# Nanobody mutations against a putative pterin-4-alpha-carbinolamine dehydratase

A lone cysteine, set on a largely helical surface rich in glutamate and glutamine, marked the binding site on this bacterial target, a putative pterin-4-alpha-carbinolamine dehydratase. The binder was a 113-residue nanobody. All structures and binding outcomes here were model predictions, and experiments might show something different.

Target sequence: MHQRLNSTEIDQGLKQLHNWTLDAHNASIHNEWEFDSFKSAMRFFLKIGELAEKLDHHPELLSNFRHIKIRLMTHDAYGLTCKDFELAIEIDQLIKQEFSAHLS

Starting nanobody: QVQLQESGGGLVQPGGSLRLSCAASGTDISKNALGWYRQAPGKERELVASIFTLGSTNYAESVEGRFTISRDNVKNTLYLQMNSLKPEDTAMYYCRDLNTNSWGQGTQVTVSS

The predicted pose of the binder on its target:
Amino acid sequence: MHQRLNSTEIDQGLKQLHNWTLDAHNASIHNEWEFDSFKSAMRFFLKIGELAEKLDHHPELLSNFRHIKIRLMTHDAYGLTCKDFELAIEIDQLIKQEFSAHLS
Amino acid sequence: QVQLQESGGGLVQPGGSLRLSCAASGTDISKNALGWYRQAPGKERELVASIFTLGSTNYAESVEGRFTISRDNVKNTLYLQMNSLKPEDTAMYYCRDLNTNSWGQGTQVTVSS
Repeated sequence: MHQRLNSTEIDQGLKQLHNWTLDAHNASIHNEWEFDSFKSAMRFFLKIGELAEKLDHHPELLSNFRHIKIRLMTHDAYGLTCKDFELAIEIDQLIKQEFSAHLS
Repeated sequence: QVQLQESGGGLVQPGGSLRLSCAASGTDISKNALGWYRQAPGKERELVASIFTLGSTNYAESVEGRFTISRDNVKNTLYLQMNSLKPEDTAMYYCRDLNTNSWGQGTQVTVSS
């Protein structure tokens, strides 16, 4: 059972992430990207699905054409846990390694 | 019952190195997120480094480039390699299993000339 992170732990975790925003209640983090094509956005979308299954932790994932939004929280902890930050780190790495050339 | 036992602390000169170990029992650390925390006198306990289930790591800005977190899943042991130590690194160091919210008893690191 995962422990909800305190404000200090959240702040330290956010410093290691790229462009993730903490909500006003410290309960979720979110990010968004604009891709150069619908095909690239859909490929990213599918890669996120694979990553979520691998980590057994699933994001709120929204797609609008070339725009992808992701919000992370741990529902049964009513906030953020280490699982949210692991998924965020892996998403940043996925972008850096496979998708940086496809962002507009 | 989860038990975490830190070792490897001590007195070291500025610029020196230490390797901390955290032996775990009652949990499989290969499946958990793990962290090293430290607490200096009069300060709050702070996260120094964490390692996640897929091997991604996170470091406090004050230690990045100098400290390396790692684990040995066969020995069920978490490590913190601390290089280029500074007096401000002086603290009690604790390991934590973030999934079980278990803490070790701590090991003292003192950096002094």

Residues are numbered sequentially along each chain, with no antibody numbering scheme. At the start, the binder's CDR2 lay across target Glu86, Ile89 and Glu90, CDR1 touched target Cys82, and CDR3 reached toward the target's N-terminus. Every mutation was made in the best binder so far, called the parent.

## Ser56Tyr

Ser56 in CDR2 hydrogen-bonded to target Glu90. With tyrosine there, binding was expected to decrease relative to the parent. The mutant could not be placed reliably on the target. A large ring may have been unable to put its hydroxyl where serine's had been.

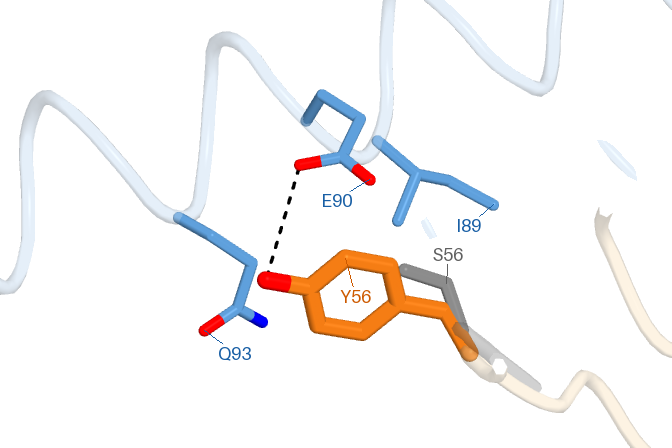
Ser56Tyr, with the old side chain in gray, the new one in orange, and target Ile89, Glu90 and Gln93 in blue. In every panel, a dashed line is a polar contact in that particular model; the description keeps to bonds found in a majority of the models.

## Arg96Leu

Arg96 in CDR3 formed a salt bridge with target Glu9. Against the parent, Arg96Leu likely lost on binding. No dependable pose emerged, plausibly because leucine had neither the charge nor the reach to pair with the glutamate.

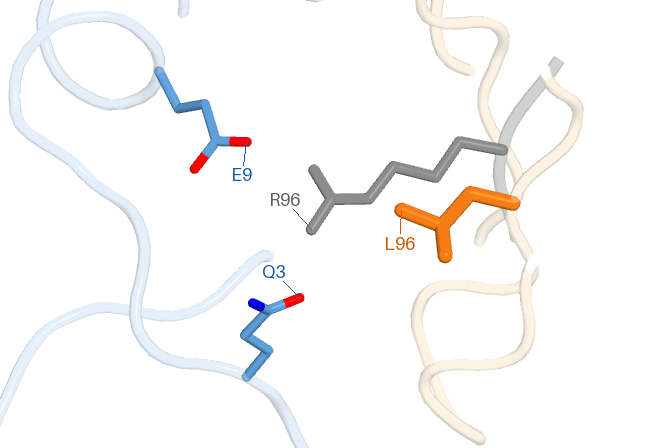
Arg96Leu with target Gln3 and Glu9.

## Asn58Val

Asn58 in CDR2 hydrogen-bonded to target Gln16 and rested against it. The Asn58Val mutant was predicted to bind tighter, and it became the parent.

Valine touched both Gln16 and Ile89 of the target, suggesting that a nonpolar side chain suited this spot. The pose also shifted. Binder Leu47 came against target Gln16, while hydrogen bonds from binder Tyr37 and the Leu47 and Leu54 backbones to target Glu9, Gln12 and Glu86, respectively, were lost.

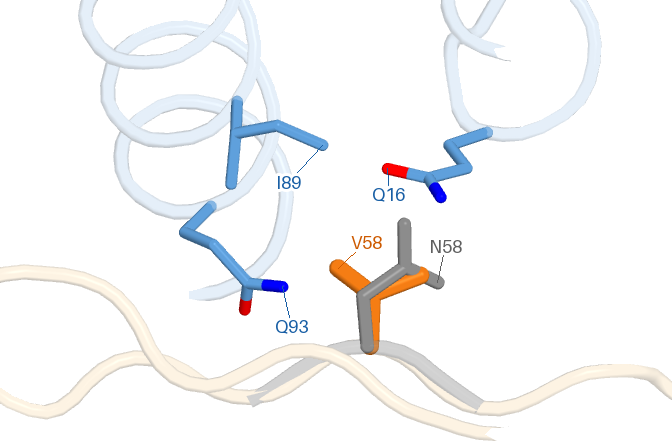
Asn58Val with target Gln16, Ile89 and Gln93, the old binder laid onto the new pose.

## Thr53Tyr

Thr53 in CDR2 sat against target Glu86, hydrogen-bonding to it through both backbone and side chain. In predicted binding, Thr53Tyr left a large advantage with the parent. The mutant had no trustworthy pose. A rigid ring probably could not reproduce threonine's close hold on the carboxylate.

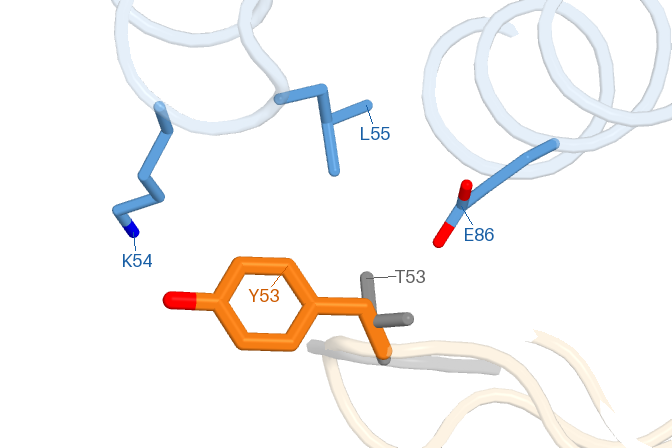
Thr53Tyr with target Lys54, Leu55 and Glu86.

## Arg96Asp

Arg96Asp reversed the charge of the binder residue paired with target Glu9. Binding was expected to fall far below the parent's. The complex could not be modelled with confidence, but exchanging a salt bridge for two neighbouring acids would plausibly turn attraction into repulsion.

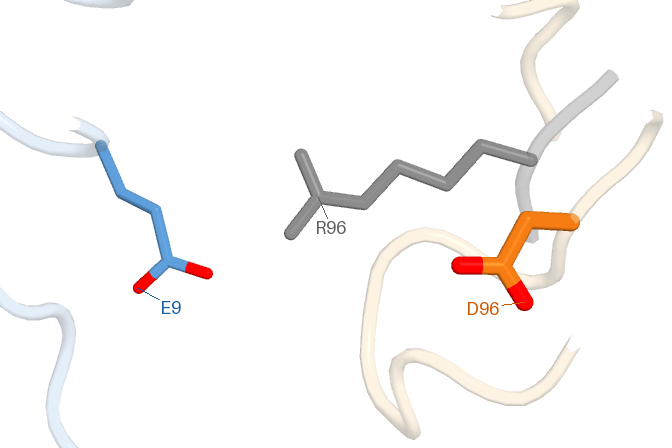
Arg96Asp with target Glu9.

## Ser56Pro

Proline replaced Ser56, the hydrogen-bond partner of target Glu90. Against the parent, this mutant likely lost heavily on binding. Its placement was uncertain. Proline cannot donate a hydrogen bond, and its constrained backbone may also have distorted CDR2.

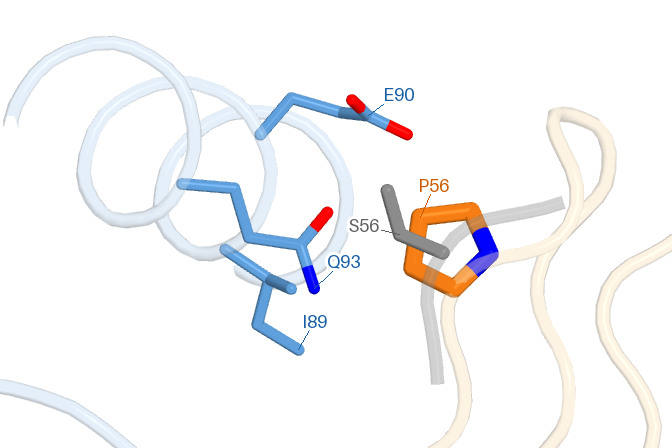
Ser56Pro with target Ile89, Glu90 and Gln93.

## Thr53Ser, Arg96Thr and Leu98Phe

In the parent, Thr53 held target Glu86, Arg96 paired with target Glu9, and Leu98 in CDR3 only grazed target Cys82. With serine, threonine and phenylalanine in their respective places, the mutant was predicted to bind more weakly.

Ser53 kept both hydrogen bonds and Phe98 lay against target Gln3 and Cys82, but Thr96 merely brushed Gln3. In a shifted pose, binder Glu61 gained a salt bridge to target Lys15, while binder Val58 left target Ile89. Losing the Glu9 salt bridge may have outweighed the gains, though the mutations were not separated.

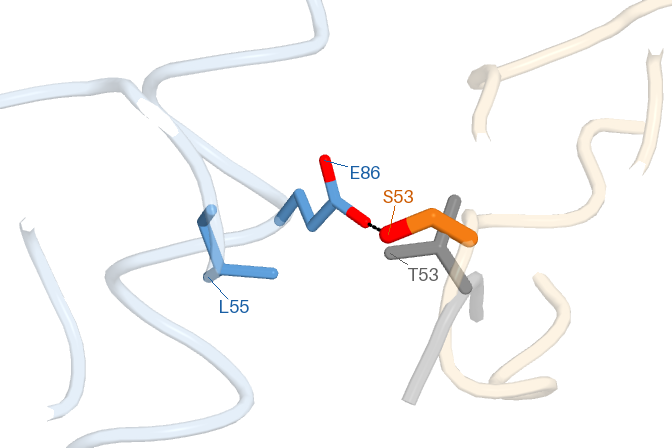
Thr53Ser with target Leu55 and Glu86.

## Gly55Asp, Ser56Val and Val58Leu

These CDR2 mutations replaced Gly55, which had no lasting target contact, Ser56, which bonded to target Glu90, and Val58, which touched target Gln16 and Ile89. The predicted advantage went to the parent by a wide margin. No reliable pose was found. The missing hydroxyl, an added acid near an acidic helix and the loss of glycine's flexibility were all possible causes.

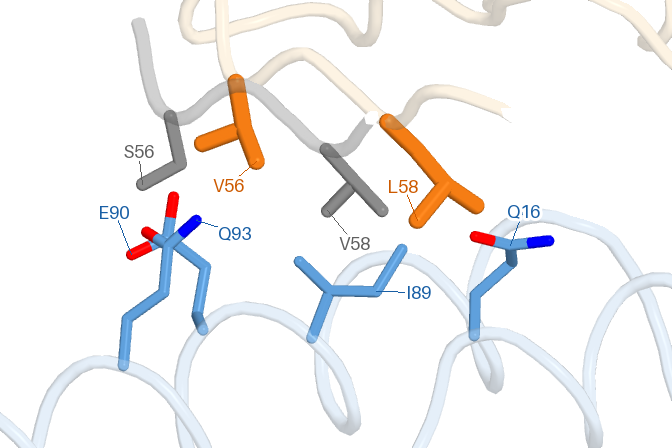
Val58Leu and Ser56Val with target Gln16, Ile89, Glu90 and Gln93.

## Ala33Ile

Ala33 in CDR1 scarcely reached target Glu86. With isoleucine there, binding was expected to increase, and this mutant became the parent, carrying Val58 along.

Ile33 nestled against target Cys82 and Glu86, apparently filling space that alanine had left open. Binder Leu98 also settled onto Cys82 and binder Asn101 hydrogen-bonded to target Gln3, although binder Leu47 lost its packing against target Gln16.

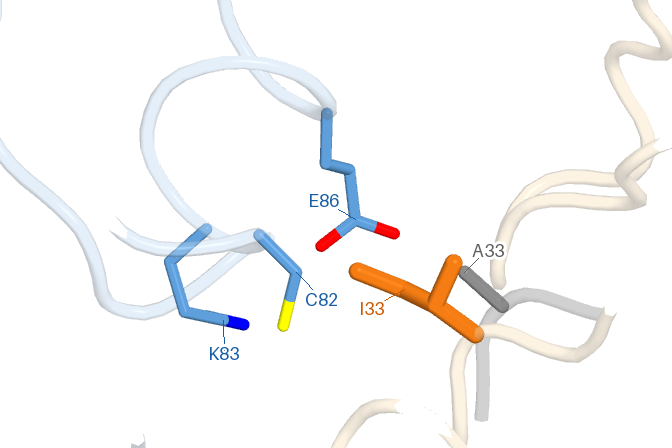
Ala33Ile with target Cys82, Lys83 and Glu86.

## Phe52Tyr, Leu54Met and Tyr59Trp

In CDR2, Phe52 covered target Glu86 and Ile89, Leu54 lay against target Lys54, Leu55 and Glu90, and Tyr59 skimmed target Gln16. Against the parent, the combination of Phe52Tyr, Leu54Met and Tyr59Trp likely lost on binding.

Tyr52 and Met54 kept the same partners, and the Trp59 backbone hydrogen-bonded to Gln16. Binder Val58 lost touch with target Ile89, which may have mattered, but the contacts singled out no one mutation.

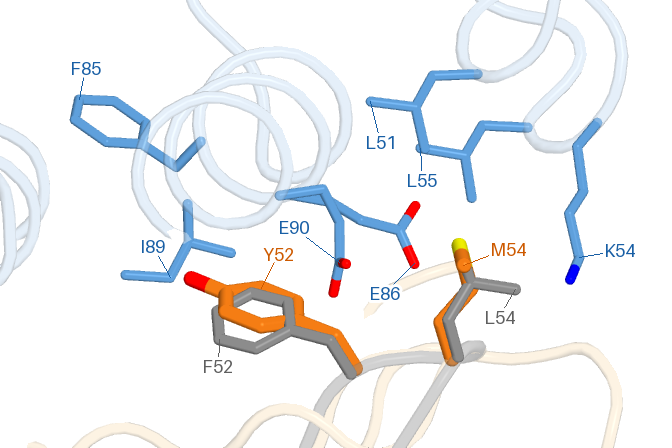
Leu54Met and Phe52Tyr with target residues including Lys54, Leu55, Glu86, Ile89 and Glu90.

## Arg96Met

Arg96Met put a long, neutral side chain in place of the arginine paired with target Glu9. The mutant was predicted to bind more weakly than the parent. Met96 found no stable contact with the target, suggesting that length without positive charge was not enough.

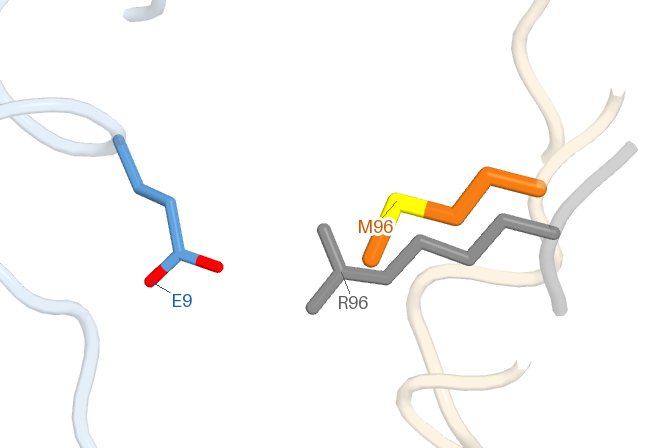
Arg96Met with target Glu9.

## Leu54Ile, Ser56Val and Val58Leu

Before these mutations, binder Leu54 touched target Lys54, Leu55 and Glu90, binder Ser56 bonded to Glu90, and binder Val58 met target Gln16 and Ile89. On predicted binding, the parent held a large advantage. The mutant's pose was unresolved. Two new beta-branched residues may have strained CDR2, and the serine hydroxyl was again missing.

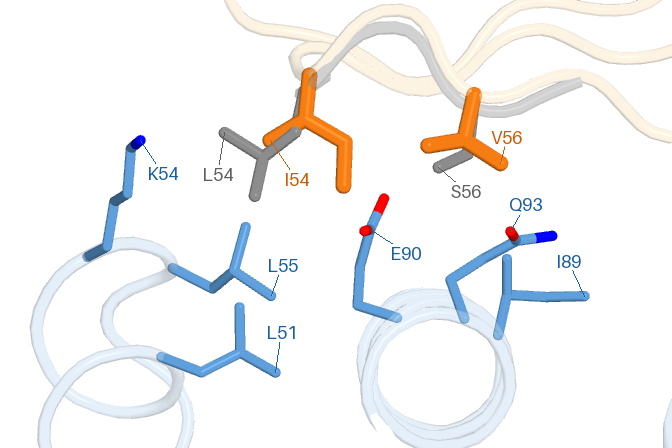
Leu54Ile and Ser56Val, laid onto the earlier design's pose, with target residues including Lys54, Leu55, Ile89 and Glu90.

## Ile33Lys, Leu54Val and Tyr59Phe

Ile33 rested on target Cys82 and Glu86, Leu54 on target Lys54, Leu55 and Glu90, and Tyr59 only lightly on target Gln16. Once they became lysine, valine and phenylalanine, binding was expected to drop sharply relative to the parent. No convincing pose remained. A charge in the snug space at position 33 or a shorter reach at 54 could have contributed.

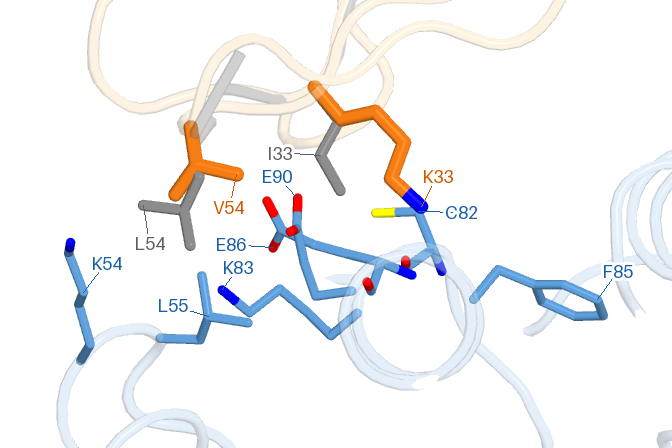
Ile33Lys and Leu54Val, laid onto the earlier design's pose, with target residues including Leu55, Cys82, Lys83 and Glu86.

## Val58Leu

Val58, which contacted target Gln16 and Ile89, was changed to leucine on its own. Against the parent, the mutant likely lost on binding. Leu58 touched the same residues, so the contacts did not explain the difference.

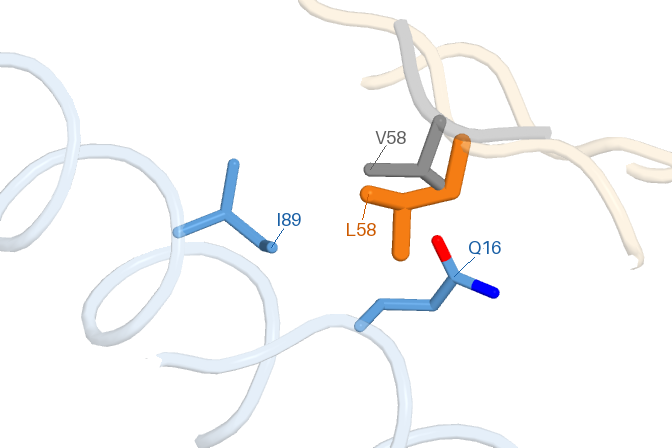
Val58Leu with target Gln16 and Ile89.

## Asn32Leu, Val58Met and Asn99Asp

Asn32 in CDR1 had no persistent target contact, Val58 met target Gln16 and Ile89, and Asn99 in CDR3 leaned on target His2. With Asn32Leu, Val58Met and Asn99Asp together, the mutant was predicted to bind far tighter, and it became the parent.

Leu32 still had no steady partner. Met58 kept valine's contacts and also reached target Leu17. Asp99 hydrogen-bonded to target His2, packed against it and target Cys82, and made a backbone-to-backbone hydrogen bond with target Gln3. Elsewhere, binder Ile33 reached target Lys83, binder Tyr37 bonded to and packed against target Glu9, and binder Asn101 lost its bond to Gln3.

Methionine's flexible reach and a firmer hold on the target's N-terminus were both plausible contributors, but no single mutation could be credited.

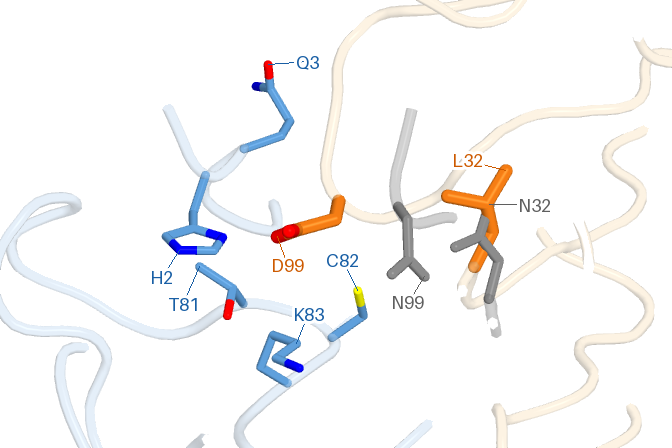
Asn99Asp and Asn32Leu with target His2, Gln3, Thr81, Cys82 and Lys83.

## Asp99Lys

Asp99Lys reversed the charge of the residue engaging target His2, Gln3 and Cys82. The predicted advantage lay with the parent.

Lys99 kept the backbone bond to Gln3 and lay against target Cys82 and Lys83, but let go of His2. Binder Tyr37 also stopped packing against target Glu9. An acid probably suited the nearby histidine and lysine better than another positive charge did.

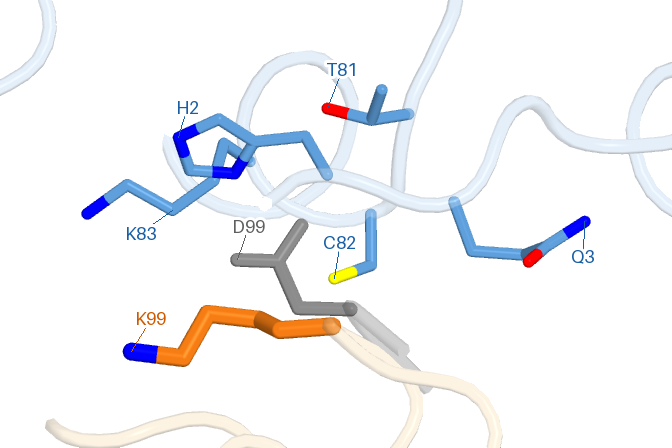
Asp99Lys with target His2, Gln3, Thr81, Cys82 and Lys83.

## Phe52Met

In this parent, Phe52 covered target Phe85, Glu86 and Ile89. With methionine there, binding was expected to decrease. Met52 kept the latter two contacts but missed Phe85, and binder Met58 lost target Leu17. The broad aromatic ring seemed to fill this patch better and may have supported the neighbouring packing.

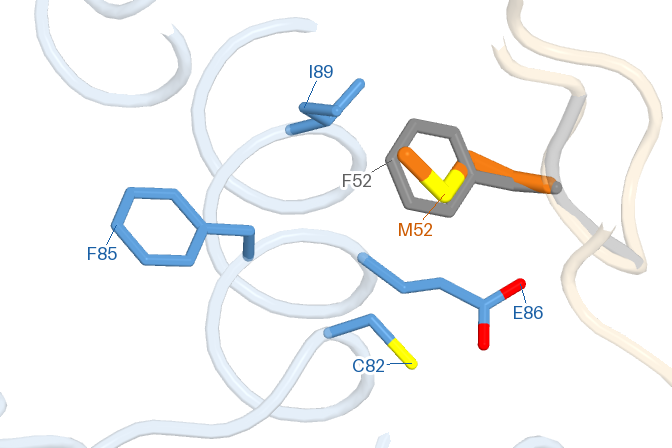
Phe52Met with target Cys82, Phe85, Glu86 and Ile89.

## Thr53Arg, Met58Trp and Leu98Tyr

Thr53 held target Glu86, Met58 touched target Gln16, Leu17 and Ile89, and Leu98 rested on target Cys82. With arginine, tryptophan and tyrosine in their respective places, the mutant was predicted to bind more weakly than the parent.

Arg53 formed a salt bridge with Glu86 and bonded to the backbone of target Leu55, but came close to the positive charge of target Lys83. Trp58 added target Gly13 and Phe85, and Tyr98 stayed on Cys82. Binder Asp99 left Cys82, and its backbone bond moved from target Gln3 to Met1. Repulsion or the disturbed CDR3 contacts may have cost more than the extra packing gained.

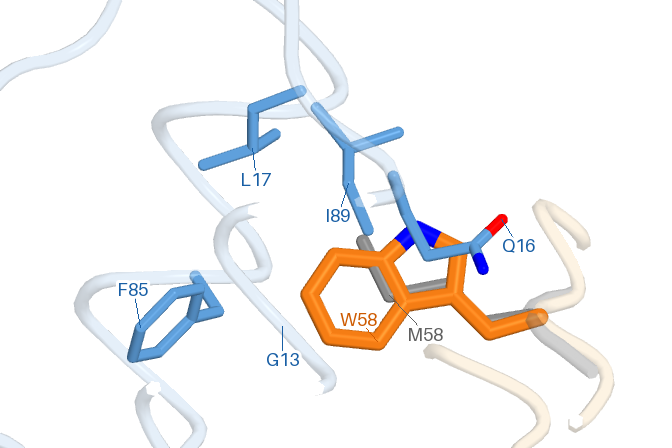
Met58Trp with target Gly13, Gln16, Leu17, Phe85 and Ile89.

## The final design: Asn32Leu, Ala33Ile, Asn58Met and Asn99Asp

The best design overall carried these four changes from the start. It had a confidently modelled interface and was predicted to bind far better than the starting nanobody.

Final sequence: QVQLQESGGGLVQPGGSLRLSCAASGTDISKLILGWYRQAPGKERELVASIFTLGSTMYAESVEGRFTISRDNVKNTLYLQMNSLKPEDTAMYYCRDLDTNSWGQGTQVTVSS

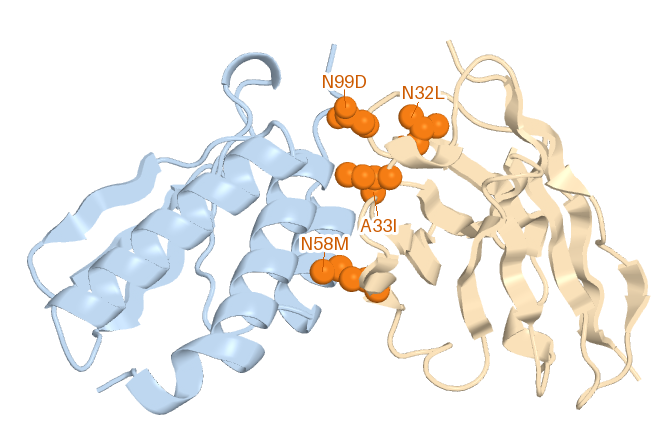
The whole final complex, with the target in pale blue, the binder in pale orange and the side chains that differ from the start as orange spheres.

## What the predictions favored

The predictions favored a matched polar partner for each of three target glutamates. Binder Arg96 supplied a long, positive side chain for Glu9, Thr53 held Glu86 through backbone and hydroxyl, and Ser56 offered a small hydroxyl to Glu90. Every mutant that altered one of these binder residues fared worse. At binder position 99, beside target His2, aspartate was preferred to lysine.

Around those anchors, the predictions favored well-fitted nonpolar packing: isoleucine at binder position 33 against target Cys82, and phenylalanine at 52 over target Phe85 and Ile89. At binder position 58, valine beat both asparagine and leucine, and methionine, reaching target Leu17, belonged to the best combination. Binder Leu54 and Leu98 completed the packing, though they were only changed alongside other residues.

The changes to avoid were neutral or acidic residues at 96, tyrosine at 53 or 56, and proline at 56. Added bulk and extra contacts did not by themselves improve predicted binding.